This site, on a putative pre-16S rRNA nuclease from Bacillota, poses a mixed chemical problem: exposed leucines, a methionine and a tryptophan lie among charges of both signs. A binder must cover the greasy patches while accommodating their charged neighbors.

Target: MFKPVLGLDLGLNTLGIAVSRSGHLVTGLANLHFPRGQFASAYTAVVKLAEKEMVGTIVLGRPCYPSGDPTEMTFVAEEFAKVLRTQLDRAGLNRVEIQLQDEQGSTLEAAANLHELGLNAKKQKPMIDRAAAEVILTRWLGDHGYDIWR

Starting 81-residue minibinder: DEDIKKFEKALKLLKKGNYSKAKKILKFLYEKLIEEGEAKYFFKELKRIEKILKREGNEEALKIIKNMKKIFQLEFEAMNQ

Modelled complex:
């Protein structure tokens, strides 16, 4: 039986969240904002959503340079995953997996997708983080053999 | 109004055989309308599009919209179980 999957796009001030409940369709759930580098609310929100949606896997975007070399955000994302693991365990969600997904160009792809829908930059801005999370999750599902809508 | 225009664009694209772009528009409408609590309206419009394509005998587009409707229904039911 398919277990839902969350997709996360972490920035220093933002967190985009997407979900797939079926493995065929990915939808945006949330755009969180917080002070730079202060992730406490992000951990809390992710744990609540993982429980509510009964997820099996959380997919976190792993940013890097086009060469594959790590950026500062690569290390931030990796640290976020470590703390999130602890928070999930403390909440009794030990069986929820966390996986990192390379996200080269995910924000640019998200912006292009929104542009195709006819949204100008002003209308795109509040949606871009969860749209990037959708791109990340769609890539992960496709890479894992799901029949995902592209 | 804006939603109506997007549903009409999706229908035109389905008639032209541009299923990829029609899917993207309908996925956007699904996310927006479900978030706004307008699931009944979304599914009503999908049914209207299906009826039009059936009346016009567009069998390929009809198969596509039926499959899309099935997947949207499964996703919505999973969300509200």

All structures and binding outcomes here are computed predictions, not measurements. Each mutant is compared with its parent, the best design so far. Residues belong to the binder unless marked as the target's.

## Mutant 1

Q: Is F28L+I71M+F72W predicted to help or hurt binding?

A: Hurt, badly. In the parent, F28 on helix 2 covers target L117, L119 and M127, while I71 and F72 on helix 4 touch target W149. The mutant cannot be placed reliably, perhaps because both hydrophobic patches are reshaped.

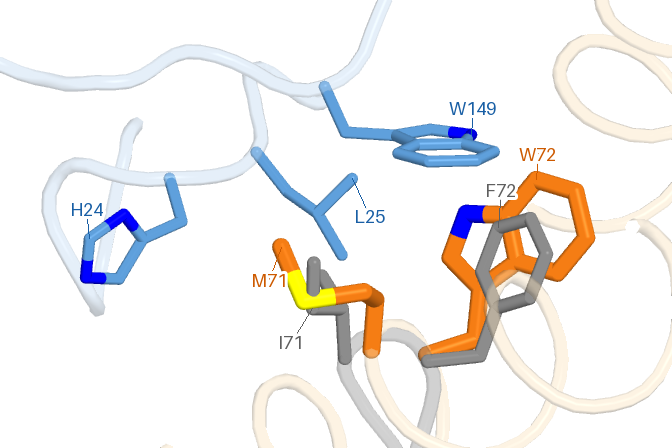
I71M+F72W near target H24, L25 and W149, with old side chains gray, new ones orange and target residues blue. Here and below, any dashes link polar atoms that lie close in one sampled model; only those that persist from model to model count as bonds in the text.

## Mutant 2

Q: Should K9P+I25V+E75Y engage the target more strongly?

A: No, far less strongly, by prediction. Tyrosine cannot reproduce E75's salt bridge to target R21, valine shortens a side chain touching target L117, and proline may disrupt helix 1. Any could contribute.

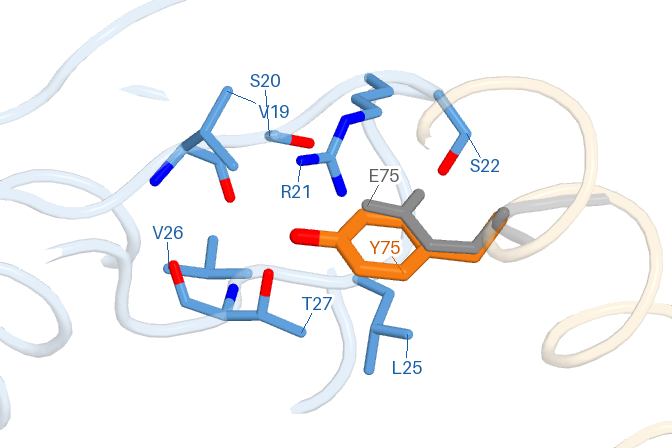
E75Y near target R21, S22 and L25.

## Mutant 3

Q: Does E2Y+F28L+A78T sacrifice predicted binding strength?

A: Yes, strength is sacrificed. The charge pairing E2 with target K123 goes, as does the ring at 28, and A78 beside target R21 turns polar. With the binding mode uncertain, the cause stays open.

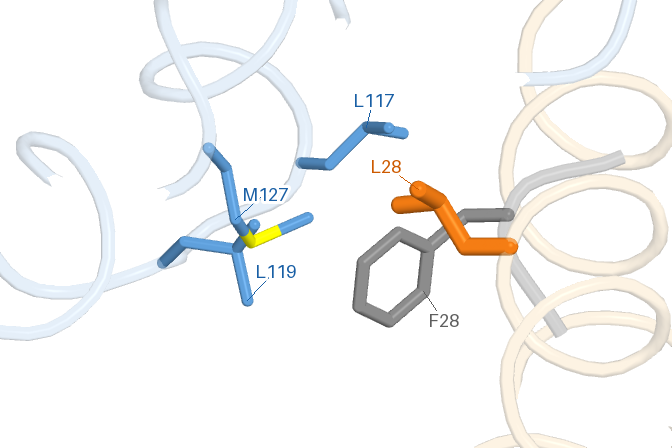
F28L near target L117, L119 and M127.

## Mutant 4

Q: Is binding expected to be better or worse after K9R+K27L+E75L?

A: Much worse, apparently. K27 pairs with target E134 and E75 with target R21. Leucine can form neither salt bridge, which may be why no dependable complex emerges.

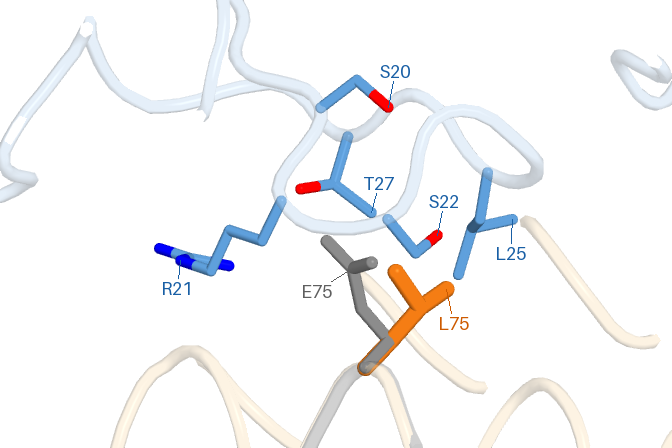
E75L near target R21, S22 and L25.

## Mutant 5

Q: Before ordering K21A+I71K+E75R, how does its predicted binding compare?

A: It drops steeply. Arginine at 75 would face target R21, and lysine replaces a hydrophobic contact with target H24 and W149. Repulsion and poorer packing are plausible causes.

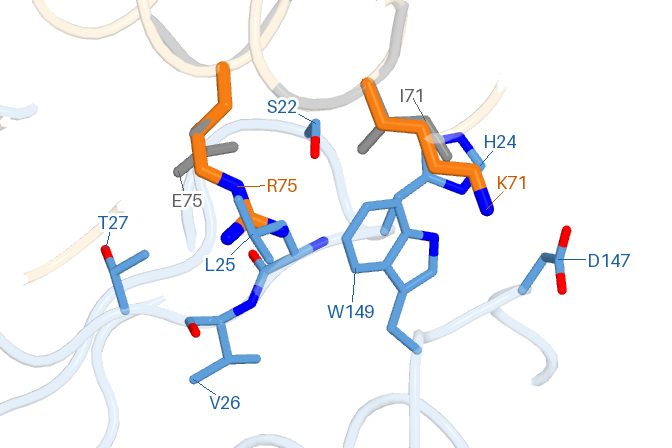
I71K+E75R near target H24, L25 and W149.

## Mutant 6

Q: Would E31A+E75A help or hurt the modelled interaction?

A: Hurt, severely. Removing E31 should ease repulsion from target E134, but alanine at 75 cannot pair with target R21 or hydrogen-bond to target S22. Those losses may dominate.

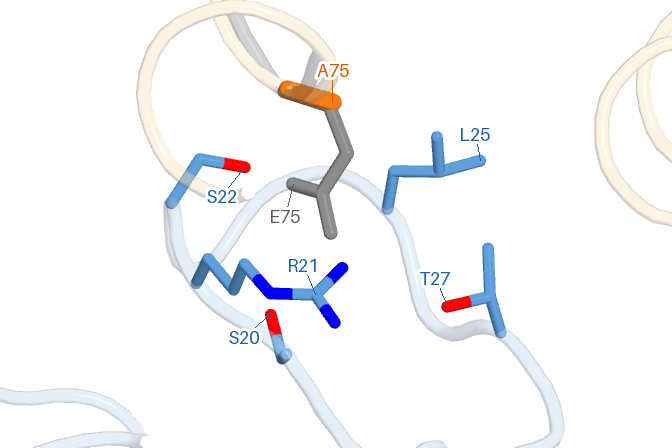
E75A near target R21, S22 and L25.

## Mutant 7

Q: Will S20V+E31M+E75D strengthen predicted binding?

A: Yes, and this becomes the parent. M31 keeps the contact with target T27 and rests against target E134, probably benefiting from the removal of a like charge. D75 loses the hydrogen bond to target S22 but retains the bridge to target R21. V20 makes no lasting contact.

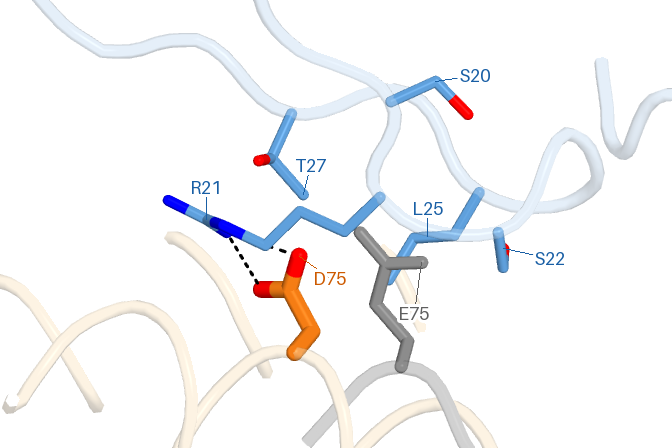
E75D near target R21, S22 and L25.

## Mutant 8

Q: Is F28I+D75Q expected to cost binding strength?

A: Yes, a great deal. Isoleucine offers the target's L117 patch less surface than a ring, and glutamine offers target R21 no charge. Either could be responsible.

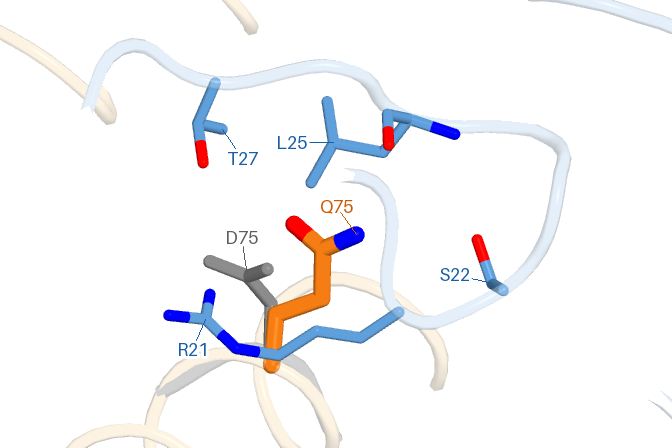
D75Q near target R21 and L25.

## Mutant 9

Q: Should the binder bind better or worse after F28M+D75G?

A: Far worse, by prediction. Flexible methionine replaces the same ring, while glycine deletes the acid facing target R21 and may loosen helix 4.

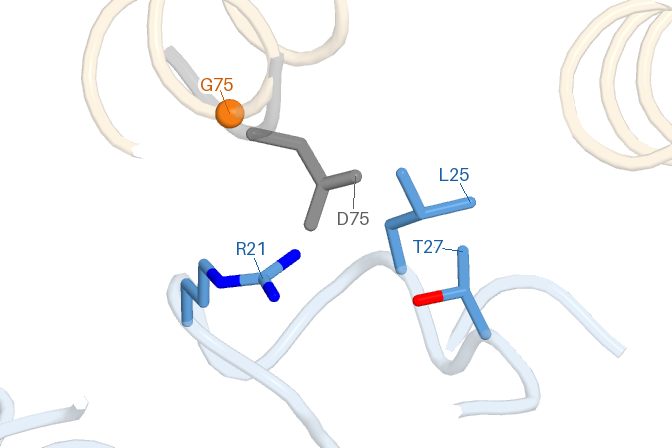
D75G near target R21 and L25.

## Mutant 10

Q: Going by predicted binding, is Y30D+E35S+M68K worth ordering?

A: No, binding falls sharply. Y30 lies against target L25 and T27, and M68 against target W149. Charging both likely spoils that packing, and serine gives up E35's salt bridge to target R130.

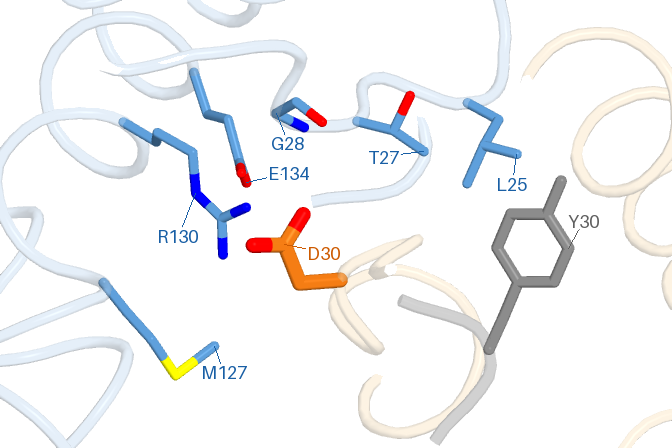
Y30D near target L25 and T27.

## Mutant 11

Q: Is I71P+L74M+Q81D predicted to help or hurt?

A: Hurt, greatly. Proline replaces a contact with target H24 and W149 and probably distorts helix 4. In the parent, L74 only grazes target S22 and Q81 has no stable partner.

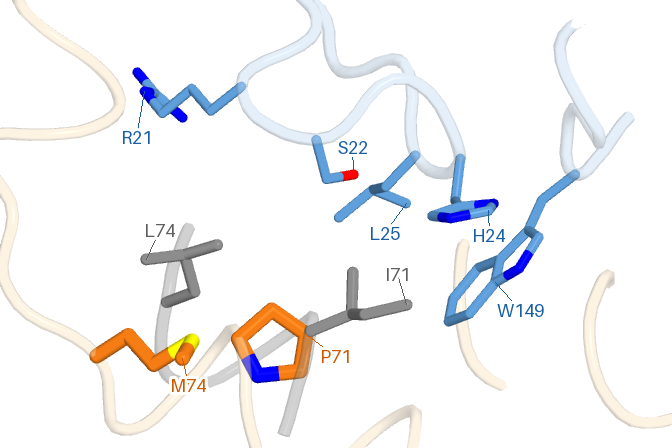
I71P+L74M near target S22, H24 and W149.

## Mutant 12

Q: Should F28Y+I34V+N67R engage the target more strongly?

A: Yes, the prediction improves, and all three changes carry forward. Y28 keeps a ring on target L117, L119 and M127, while V34 stays off the interface. N67 merely brushes target W149, whereas R67 reaches target D147. That new salt bridge is a likely contributor, though it is not tested alone.

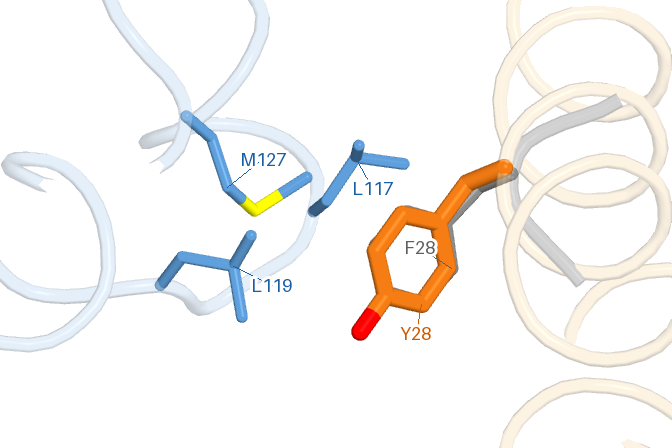
F28Y near target L117, L119 and M127.

## Mutant 13

Q: Does K27R+M31V+M68I sacrifice computed binding strength?

A: Yes. V31 and I68 still touch target T27 and W149, respectively. R27 keeps its charge yet loses lysine's salt bridge to target E134 and hydrogen bond to the target's V26 backbone, suggesting that geometry matters here too.

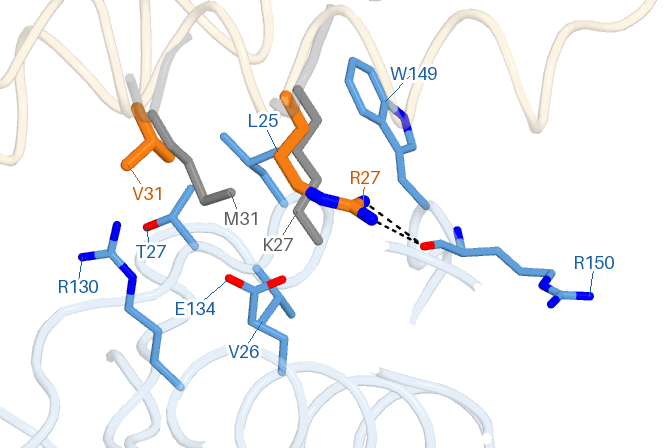
K27R+M31V near target V26, T27 and E134.

## Mutant 14

Q: Is predicted binding better or worse after E2L+Y28Q+R67Q?

A: Worse. The salt bridges to target K123 and D147 vanish, and polar Q28 leaves the hydrophobic patch. Unchanged K6 also loses its hydrogen bond to the target's L117 backbone.

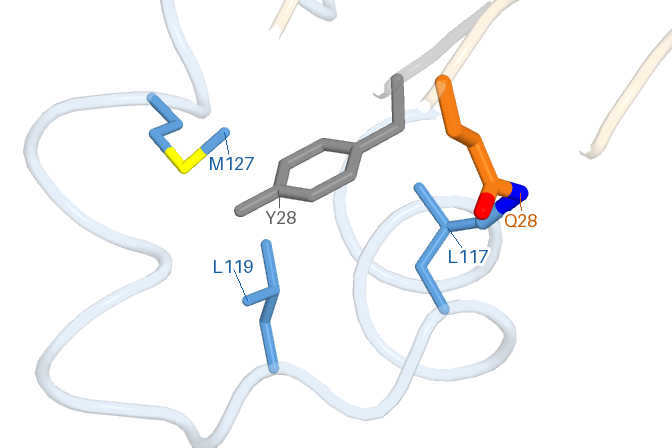
Y28Q near target L117, L119 and M127.

## Mutant 15

Q: If F72W+D75L is up for ordering, what binding should we expect?

A: Far weaker binding is predicted. Leucine removes the charge facing target R21, and tryptophan may crowd the spot F72 occupies against target L25 and W149.

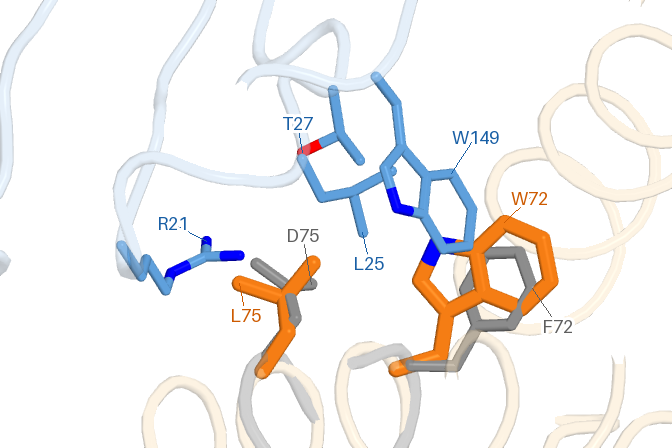
F72W+D75L near target R21, L25 and W149.

## Mutant 16

Q: Would K6E+E35D help or hurt the computed interaction?

A: Hurt. D35 still bridges to target R130, but E6 drops the hydrogen bond to the target's L117 backbone. An acid may suit that spot poorly, or the shorter bridge partner may fit less well.

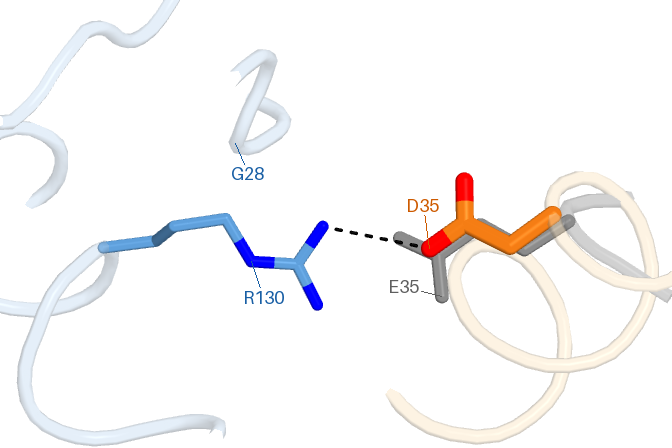
E35D near target R130.

## Mutant 17

Q: Will Y30F+M68F+K70E strengthen modelled binding?

A: No, it weakens greatly, and the pose becomes uncertain. Position 30 loses only a hydroxyl near target L25 and T27, 68 gains bulk beside target W149, and K70 has no steady partner. The parent's contacts do not explain so large a drop.

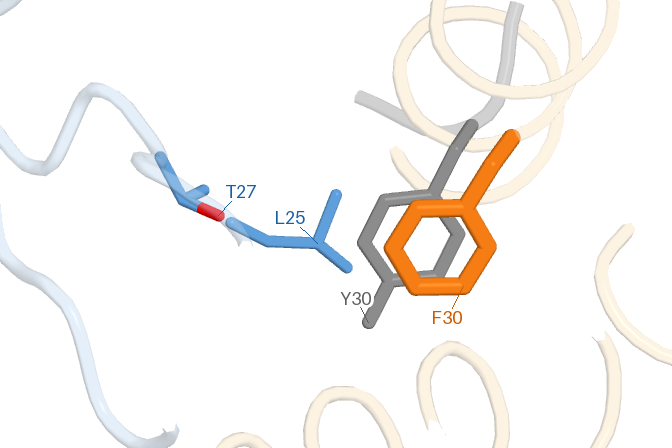
Y30F near target L25 and T27.

## Mutant 18

Q: Does K6L+A78L sacrifice predicted strength?

A: No, strength improves, making this the parent. A78 touches only target R21, while the larger L78 also reaches target S22. L6 gives up the backbone hydrogen bond and just skims target L117, so that bond appears dispensable. The added packing at 78 may explain the gain.

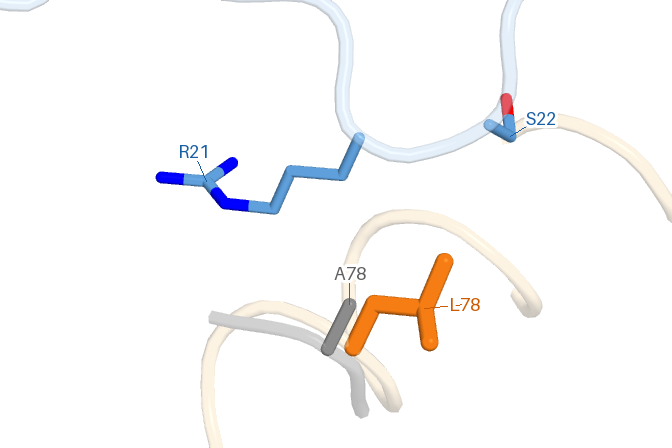
A78L near target R21 and S22.

## Mutant 19

Q: Is binding expected to be better or worse after E35Y+D75Q+L78E?

A: Much worse. The acids paired with target R130 and R21 both go, along with the leucine against target R21 and S22. A new acid at 78 apparently cannot compensate.

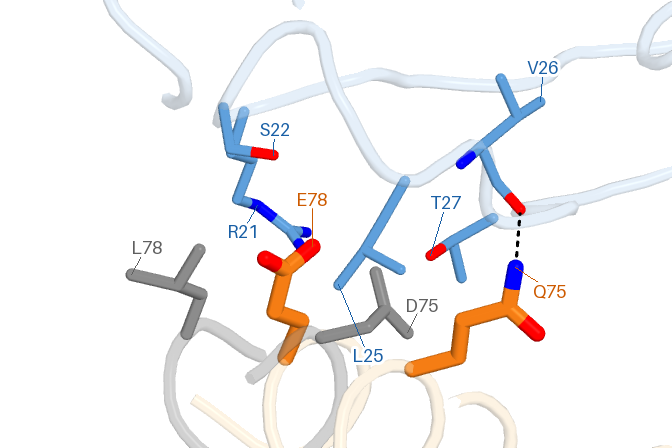
D75Q+L78E near target R21, S22 and L25.

## What this target wants

The best design is mutant 18, which carries K6L+S20V+F28Y+E31M+I34V+N67R+E75D+A78L. It is predicted to bind far better than the start, with a confidently modelled interface.

Final sequence: DEDIKLFEKALKLLKKGNYVKAKKILKYLYMKLVEEGEAKYFFKELKRIEKILKREGNEEALKIIKRMKKIFQLDFELMNQ

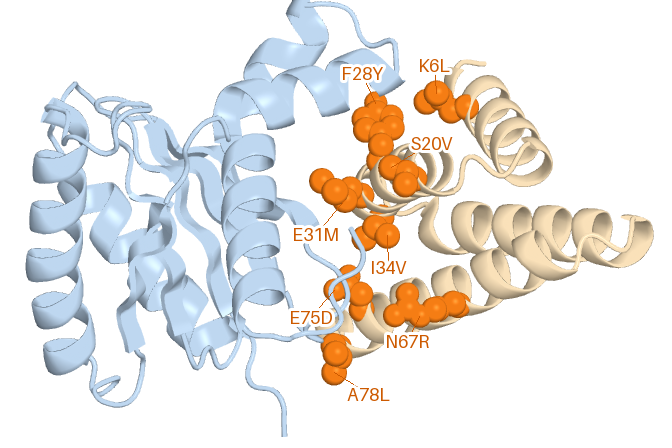
The final complex, with the target pale blue, the binder pale orange and side chains that differ from the start as orange spheres.

Every mutant combines changes, so individual preferences are inferences. On helix 2, the predictions favor an aromatic ring at 28, phenylalanine or tyrosine, over target L117, L119 and M127. They also favor keeping Y30 against target L25 and T27, lysine at 27 for target V26 and E134, methionine at 31, and glutamate at 35 for target R130.

On helix 4, they favor an acid at 75 facing target R21: every mutant without one fares far worse. M68, I71 and F72 supply hydrophobic cover for target W149, arginine at 67 pairs with target D147, and leucine at 78 lies against target R21 and S22.

The predictions argue against prolines within helices, charges on the hydrophobic contacts, a nonaromatic residue at 28, and leaving the target's R21 without its acidic partner at 75.